Designing a minibinder against Sirex odorant binding protein 9

The starting design is a 66-residue minibinder that lays two helices against odorant binding protein 9 from Sirex. All structures here are models, and every effect on binding is predicted from them rather than measured.

Target: MEKLRLVIILTLCFQTILIRAKLPDWVPPDIIELVAEDKKRCMDEHKVDQATIDKADNGDIPNEQNIKCYMHCMMESFSVIDENGEIEEETFVGFLPEQFQTKARQSLSACANKGGADPCDKLYNTMMCFIPLAPELWYVL

Starting design: NPLSPEELAAKLREFFRTPRIYERLFRRAERRAARDGEPPEAREARRAIFLAAKERLVRRFLESIQ

Folding the sequences together gives this model.
């Protein structure tokens, strides 16, 4: 009984951690406060709720225009993507810790020629290519 | 307790990388605020938030090399 309760508690805590949008340890800790204004704007403009963002953060990105354009809106807030869906590769890579930069550059370059119907769809296709190559680098604010 | 030259160099690279992220986010938000005619009080509040984050970054860095 006590072992079963402990296992249930640990399982719930583990699932809670997986469900909550947790930033990788290498992401600046103040970033959540700094993006809060842009996050609210992008959520409002594209009619996206936090549950959908949490799914995308876990790598489960619905092929729906709302979340795709939310991701574009957030990346544009950092000036790392243009209005045409083109990622500024060296800027994006330069935001990462040095130990990840080579892998990130290679993975993004391998995904650079993904097209799309619009800038949001173009980003989606790029990220669907990128995530399998570098899953440890993926997160969505 | 003394950091090796390699360890110190790594901490310095990290310390200078993060302000670049903050600056791009801030500059983009300020450009949008100017376009949209945001009131001065809201712009001052945003500036204060970003300055406080940079101050915390400096404090954390100094603690990490002591």
């Amino acid at each position: 009984m006590e072992k079963l309760r402990l296992v249930i508690i640990l399982t719930l805590c583990f699932q809670t951690i997986l469900i909550r949008a947790k930033l990788p340890d290498w992401v600046p800790p103040d970033i959540i406060e700094l993006v809060a204004e842009d996050k609210k704007r992008c959520m409002d403009e594209h009619k996206v709720d936090q549950a959908t963002i949490d799914k995308a953060d876990n790598g489960d990105i619905p092929n729906e225009q709302n979340i795709k354009c939310y991701m574009h809106c957030m990346m544009e807030s950092f000036s790392v993507i243009d209005e045409n869906g083109e990622i500024e590769e060296e800027t994006f890579v330069g935001f990462l810790p040095e130990q990840f930069q080579t892998k990130a550059r290679q993975s993004l370059s391998a995904c650079a020629n993904k097209g799309g119907a619009d800038p949001c769809d173009k980003l989606y296709n790029t990220m669907m290519c990128f995530i399998p190559l570098a899953p440890e680098l993926w997160y969505v604010l | 307790n003394p950091l090796s030259p390699e360890e110190l160099a790594a901490k310095l690279r990290e310390f200078f990388r993060t302000p670049r992220i903050y600056e791009r986010l801030f500059r983009r938000a300020e450009r949008r605020a100017a376009r949209d005619g945001e009131p001065p009080e809201a712009r001052e509040a945003r500036r204060a938030i970003f300055l406080a984050a940079k101050e915390r970054l400096v404090r954390r860095f100094l603690e990490s090399i002591q």

On the binder's first helix, Ile21, Tyr22 and Leu25 cover a hydrophobic patch that includes the target's Pro28, Leu34, Phe78 and Phe95, while Arg13 and Arg28 pair with the target's Glu98 and Glu76. The second helix sets Phe50 against the target's Leu34 and offers arginines to the target's Asp30, Glu33 and Glu37.

The first trial changes isoleucine 49 to lysine, on the second helix, where the isoleucine packs against the target's Glu33. The modelled interaction gets stronger, and this becomes the working design. The lysine touches the target's Leu34 as well as Glu33, and the binder's Arg32 switches its salt bridge from the target's Asp38 to Glu76. The lysine forms no salt bridge itself, so the gain may come from packing or from that rearrangement.

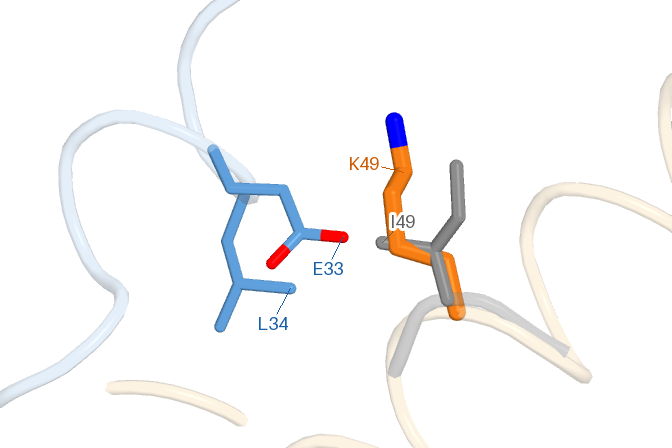
Isoleucine 49 to lysine beside the target's Glu33 and Leu34, with the old side chain gray, the new one orange and target residues blue. Throughout, dashed lines are the polar contacts of just the one model drawn; the description keeps to bonds found in a majority of the models.

Trial 2 changes arginine 20 to aspartate, at a first-helix position with no steady target contact. The calculation strongly disfavors it and finds no reliable binding pose. Direct contacts do not explain this, though reversing a charge near an acidic target surface could be costly.

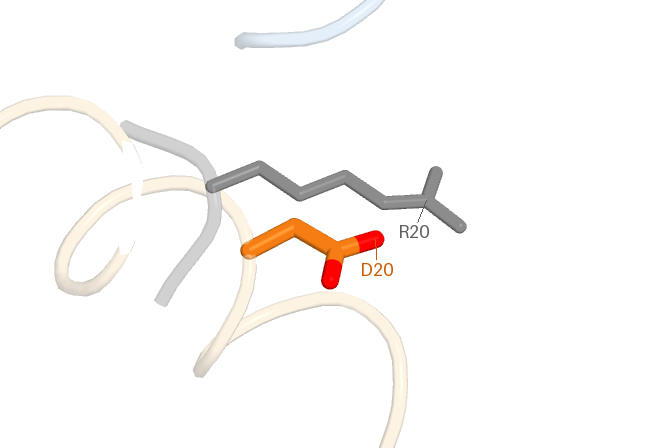
Arginine 20 to aspartate, with no target residue near enough to draw.

Trial 3 changes arginine 17 to valine. This first-helix arginine lies along the target's Phe95, Leu96 and Pro97 and hydrogen-bonds to the Phe95 backbone. The modelled interaction gets much weaker, with no dependable pose. Valine probably lacks the reach, and its side chain cannot donate a hydrogen bond.

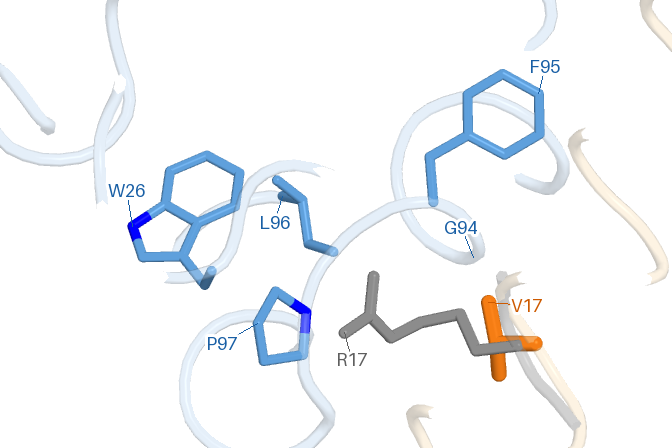
Arginine 17 to valine, overlaid on the working design's pose, with the target's Trp26 and Gly94 to Pro97.

Trial 4 combines arginine 17 to isoleucine, arginine 46 to histidine, phenylalanine 50 to valine and arginine 56 to asparagine. Besides Arg17's hold on the target around Phe95, the old residues supply, in order, a salt bridge to the target's Glu37, packing on Leu34, and salt bridges to Asp30 and Glu33. The set is expected to reduce affinity sharply. The model cannot place the binder with confidence, and no single change can be blamed.

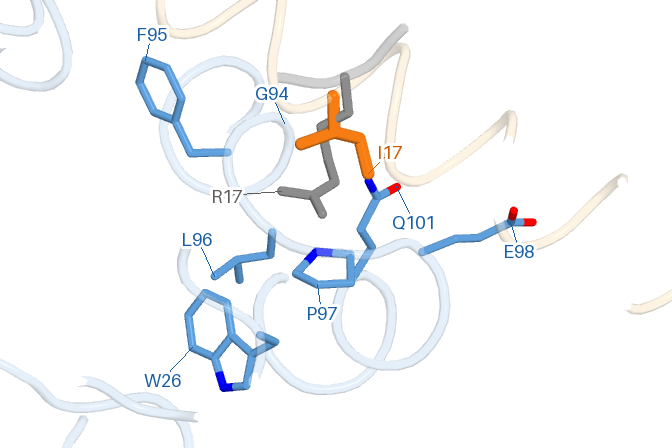
Arginine 17 to isoleucine near the target's Trp26, Gly94 to Glu98, and Gln101.

Trial 5 changes leucine 25 to methionine in the middle of the hydrophobic patch, where the leucine touches the target's Leu34, Val35, Ser77 and Phe78. The modelled interaction weakens. Methionine gains the target's Ile31 but gives up Ser77, and its flexible, unbranched chain may fill the space less snugly.

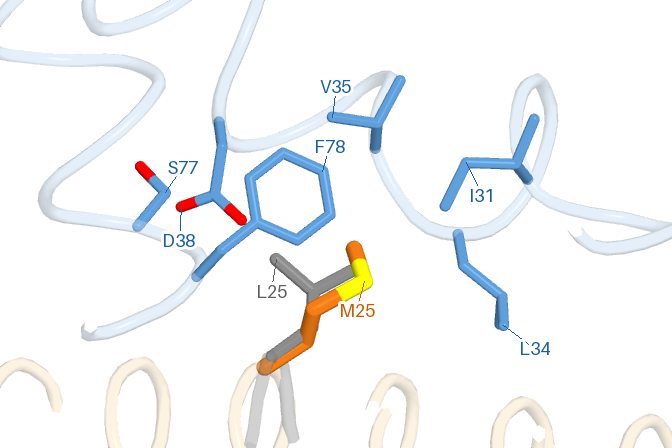
Leucine 25 to methionine among the target's Ile31, Leu34, Val35, Asp38, Ser77 and Phe78.

Trial 6 changes arginine 60 to tyrosine. This second-helix arginine rests on the target's Pro29 and forms a salt bridge with Asp30. The calculation goes heavily against the change, leaving the pose uncertain. A neutral ring cannot keep the charge pairing, which is the likely cost.

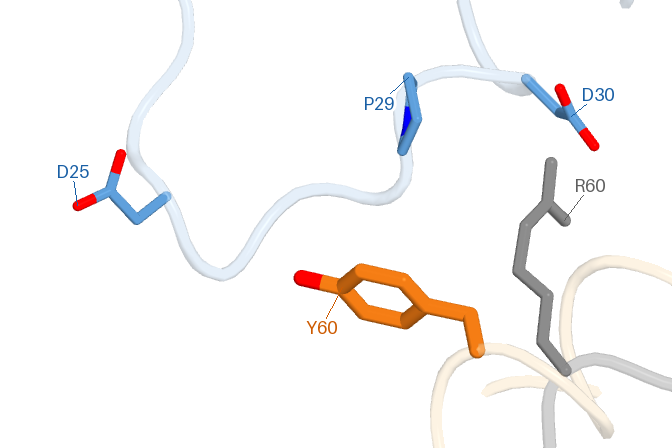
Arginine 60 to tyrosine near the target's Asp25, Pro29 and Asp30.

Trial 7 brings together isoleucine 21 to valine, arginine 24 to glutamate, glutamate 38 to arginine and arginine 60 to lysine. In the working design, Ile21 touches the target's Pro28, Phe78 and Phe95, and Arg24 binds the target's Glu88 and the backbone of Phe78 and Ser79. The binder's loop residue Glu38 sits near the like-charged target Glu37, and its Arg60 pairs with the target's Asp30.

The modelled interaction becomes far weaker. The new Arg38 does pair with the target's Glu37, but Val21 and Glu24 keep only the target's Phe95, Lys60 merely grazes its Pro29, and the binder's Arg13 lets go of Glu98. Together these losses seem to outweigh the repaired charge clash.

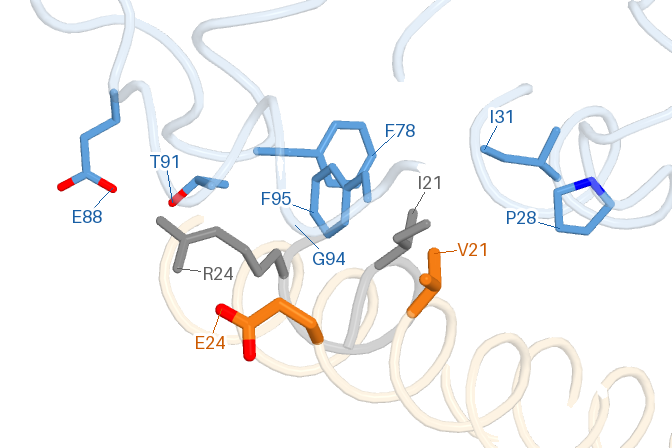
Arginine 24 to glutamate and isoleucine 21 to valine, with target residues including Pro28, Phe78, Glu88 and Phe95.

Trial 8 changes arginine 17 to alanine, trimming the side chain that runs along the target's Phe95 to Pro97. Predicted affinity falls steeply, and no convincing pose emerges. As with valine, the lost length and hydrogen bond probably matter.

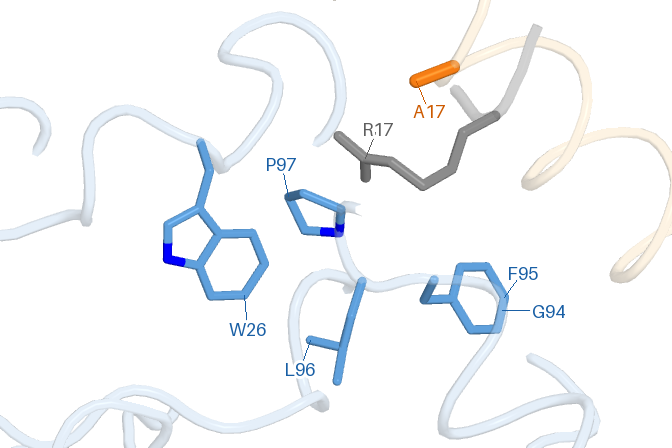
Arginine 17 to alanine beside the target's Trp26 and Gly94 to Pro97.

Trial 9 changes arginine 17 to lysine, isoleucine 21 to tyrosine, leucine 25 to phenylalanine and arginine 31 to isoleucine, all on the first helix. The first three old residues span the target from Pro97 to Leu34, and Arg31 hydrogen-bonds to its Ser79. This combination is strongly disfavored, with no trustworthy pose. The added rings may crowd the patch, or lysine may be a poor substitute for arginine; the trial cannot separate the causes.

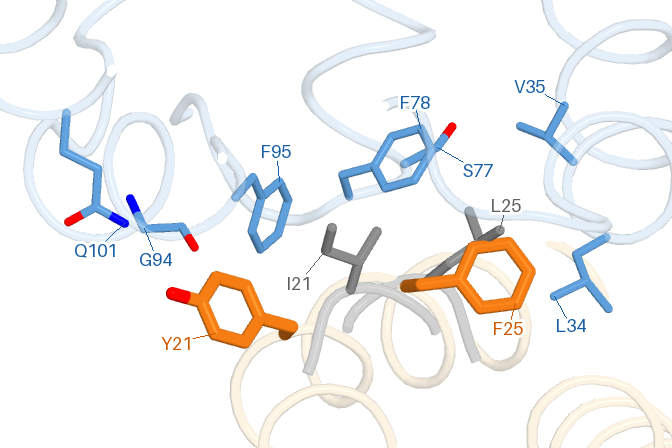
Leucine 25 to phenylalanine and isoleucine 21 to tyrosine, overlaid on the working design's pose, with target residues including Leu34, Phe78 and Phe95.

Trial 10 changes arginine 28 to histidine, alanine 29 to tyrosine, glutamate 38 to asparagine and alanine 53 to asparagine. Respectively, the old residues pair with the target's Glu76, brush its Asp38, lie near its Glu37 and pack on its Leu34. A large drop in affinity is expected, and the binder's placement becomes uncertain. A lost salt bridge and extra bulk at the alanine sites are both plausible causes.

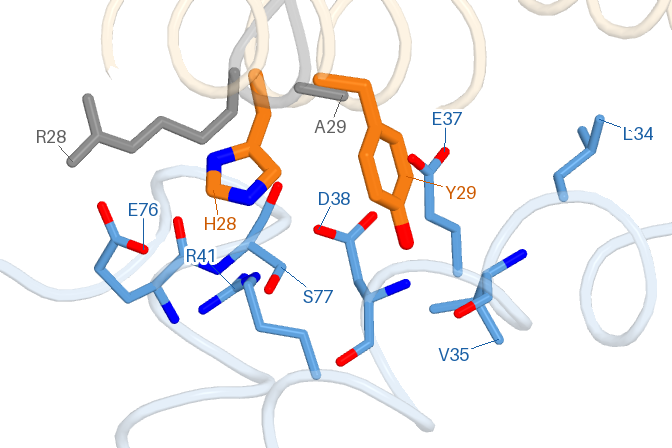
Arginine 28 to histidine and alanine 29 to tyrosine, overlaid on the working design's pose, with target residues including Asp38, Glu76 and Ser77.

Trial 11 changes arginine 13 to alanine, where the arginine packs against the target's Glu98 and forms a salt bridge with it. The modelled interaction is much weaker and lacks a reliable pose. That pairing probably anchors this end of the first helix.

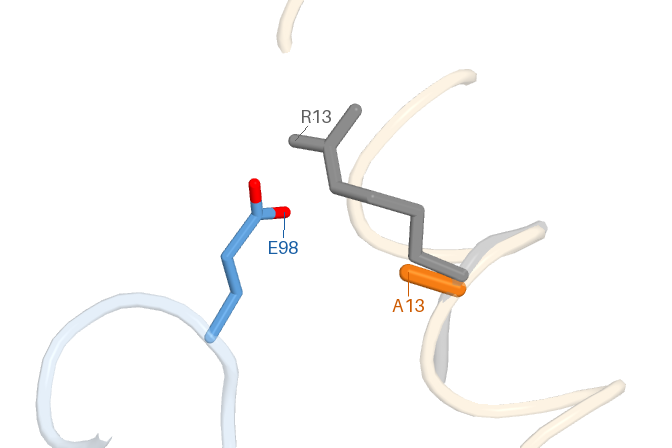
Arginine 13 to alanine, overlaid on the working design's pose, with the target's Glu98.

Trial 12 changes phenylalanine 50 to leucine, replacing the ring that rests on the target's Leu34. The calculation disfavors this by a wide margin. Leucine hardly reaches Leu34, and the binder's neighboring Lys49 loses its target contacts too. Hydrophobicity alone seems insufficient without the ring's size.

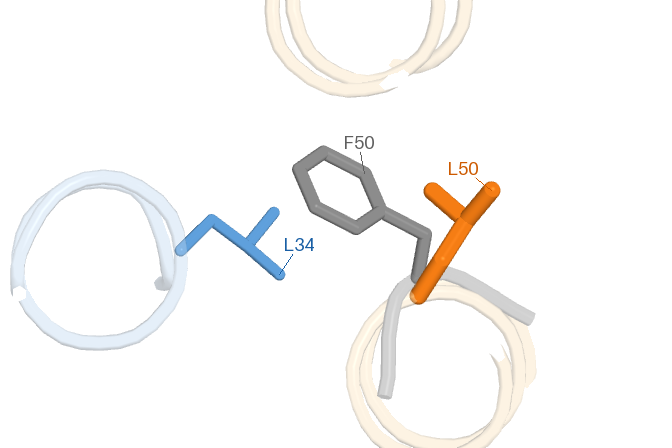
Phenylalanine 50 to leucine beside the target's Leu34.

Trial 13 changes proline 19 to alanine, isoleucine 21 to leucine, alanine 29 to glutamine and alanine 48 to arginine. Pro19 and Ala48 have no steady target contact, Ile21 touches the target's Pro28, Phe78 and Phe95, and Ala29 only skims its Asp38. The set is expected to enhance affinity, and all four changes enter the working design.

Leu21 keeps both target phenylalanines and trades Pro28 for Ile31. Gln29 packs against the target's Glu37 and Asp38 and hydrogen-bonds to Asp38 and the Leu34 backbone. Ala19 and Arg48 make no steady contact, but could help through helix stability and overall charge. The glutamine's bonds are an appealing explanation, although no variant isolates them.

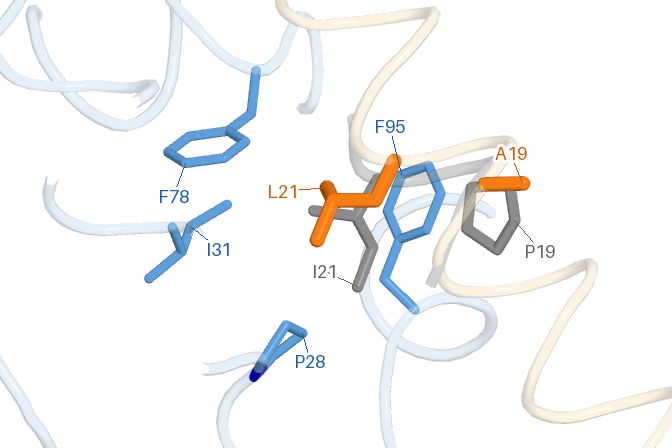
Isoleucine 21 to leucine and proline 19 to alanine, with the target's Pro28, Ile31, Phe78 and Phe95.

Trial 14 changes aspartate 36 to glutamate at the end of the first helix, with no steady target contact to begin with. The modelled interaction is about the same, so the aspartate stays. Glutamate keeps the charge and also makes no lasting contact, which likely explains the indifference.

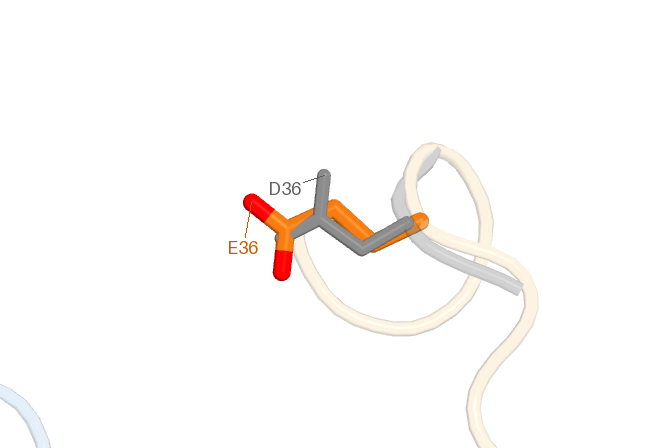
Aspartate 36 to glutamate, with no target residue within drawing range.

Trial 15 changes leucine 21 to tyrosine, arginine 28 to asparagine, arginine 32 to leucine and arginine 60 to aspartate. Leu21 sits in the hydrophobic patch, Arg28 and Arg60 pair with the target's Glu76 and Asp30, and Arg32 lies against its like-charged Arg41. The modelled interaction gets weaker. Tyr21 adds packing on the target's Pro28 and a hydrogen bond to its Tyr139, Asn28 bonds to its Ser77 backbone, and Leu32 removes the repulsion. Both salt bridges disappear, however, which may outweigh those gains.

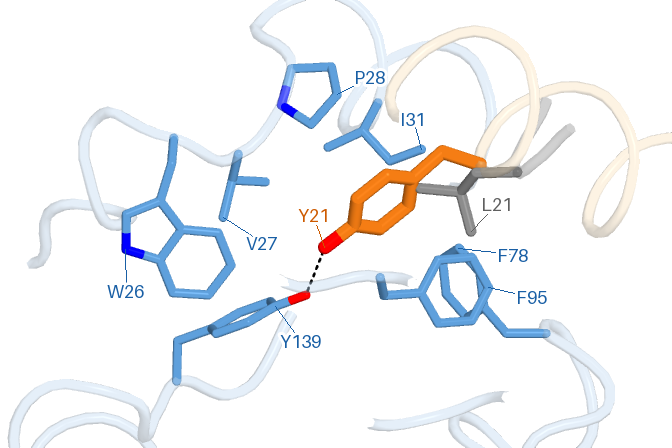
Leucine 21 to tyrosine, with target residues including Pro28, Ile31, Phe78, Phe95 and Tyr139.

Trial 16 changes lysine 49 to valine, where the lysine now touches only the target's Glu33. Predicted affinity is essentially unchanged, and the lysine is kept. Valine makes the same contact, suggesting that a positive charge here is not essential in this design.

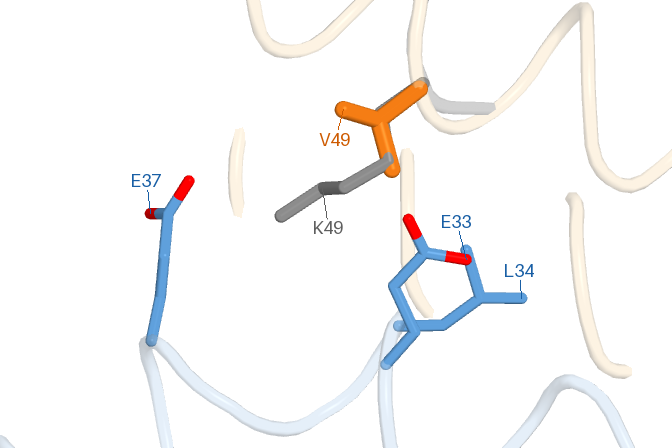
Lysine 49 to valine near the target's Glu33, Leu34 and Glu37.

The best design overall comes from trial 13 and carries Ala19, Leu21, Gln29, Arg48 and Lys49. Its interface is confidently modelled, and its predicted binding is far stronger than the starting design's.

Final design: NPLSPEELAAKLREFFRTARLYERLFRRQERRAARDGEPPEAREARRRKFLAAKERLVRRFLESIQ

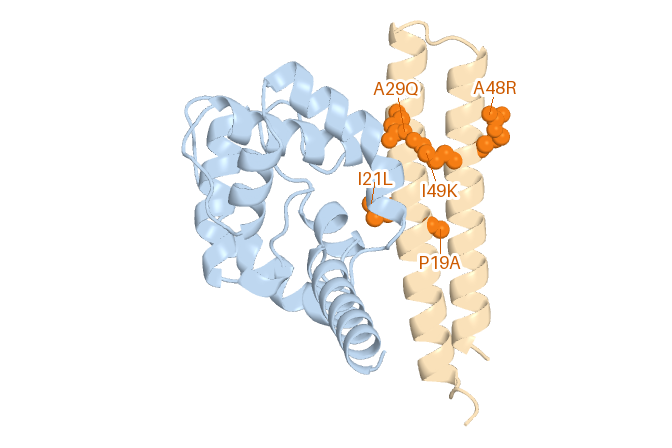
The final complex, with the target pale blue, the binder pale orange and side chains that differ from the start as orange spheres.

For this target, the predictions favor a closely fitted hydrophobic center bordered by arginines. On the binder, that means leucine at 25, phenylalanine at 50 and, in the best design, leucine at 21, covering the target's Ile31, Leu34, Val35, Phe78 and Phe95. Single changes support arginine at binder positions 13 and 60, facing the target's Glu98 and Asp30, and at 17, reaching the backbone around Phe95. Arginines at 24, 28, 46 and 56 and glutamine at 29 make polar contacts that look useful, though they are tested only in groups. Binder positions 36 and 49 tolerate some variation. The predictions argue against shortening Arg17, shrinking Phe50, putting methionine at 25 or aspartate at 20, and giving up the salt bridges to the target's acidic rim.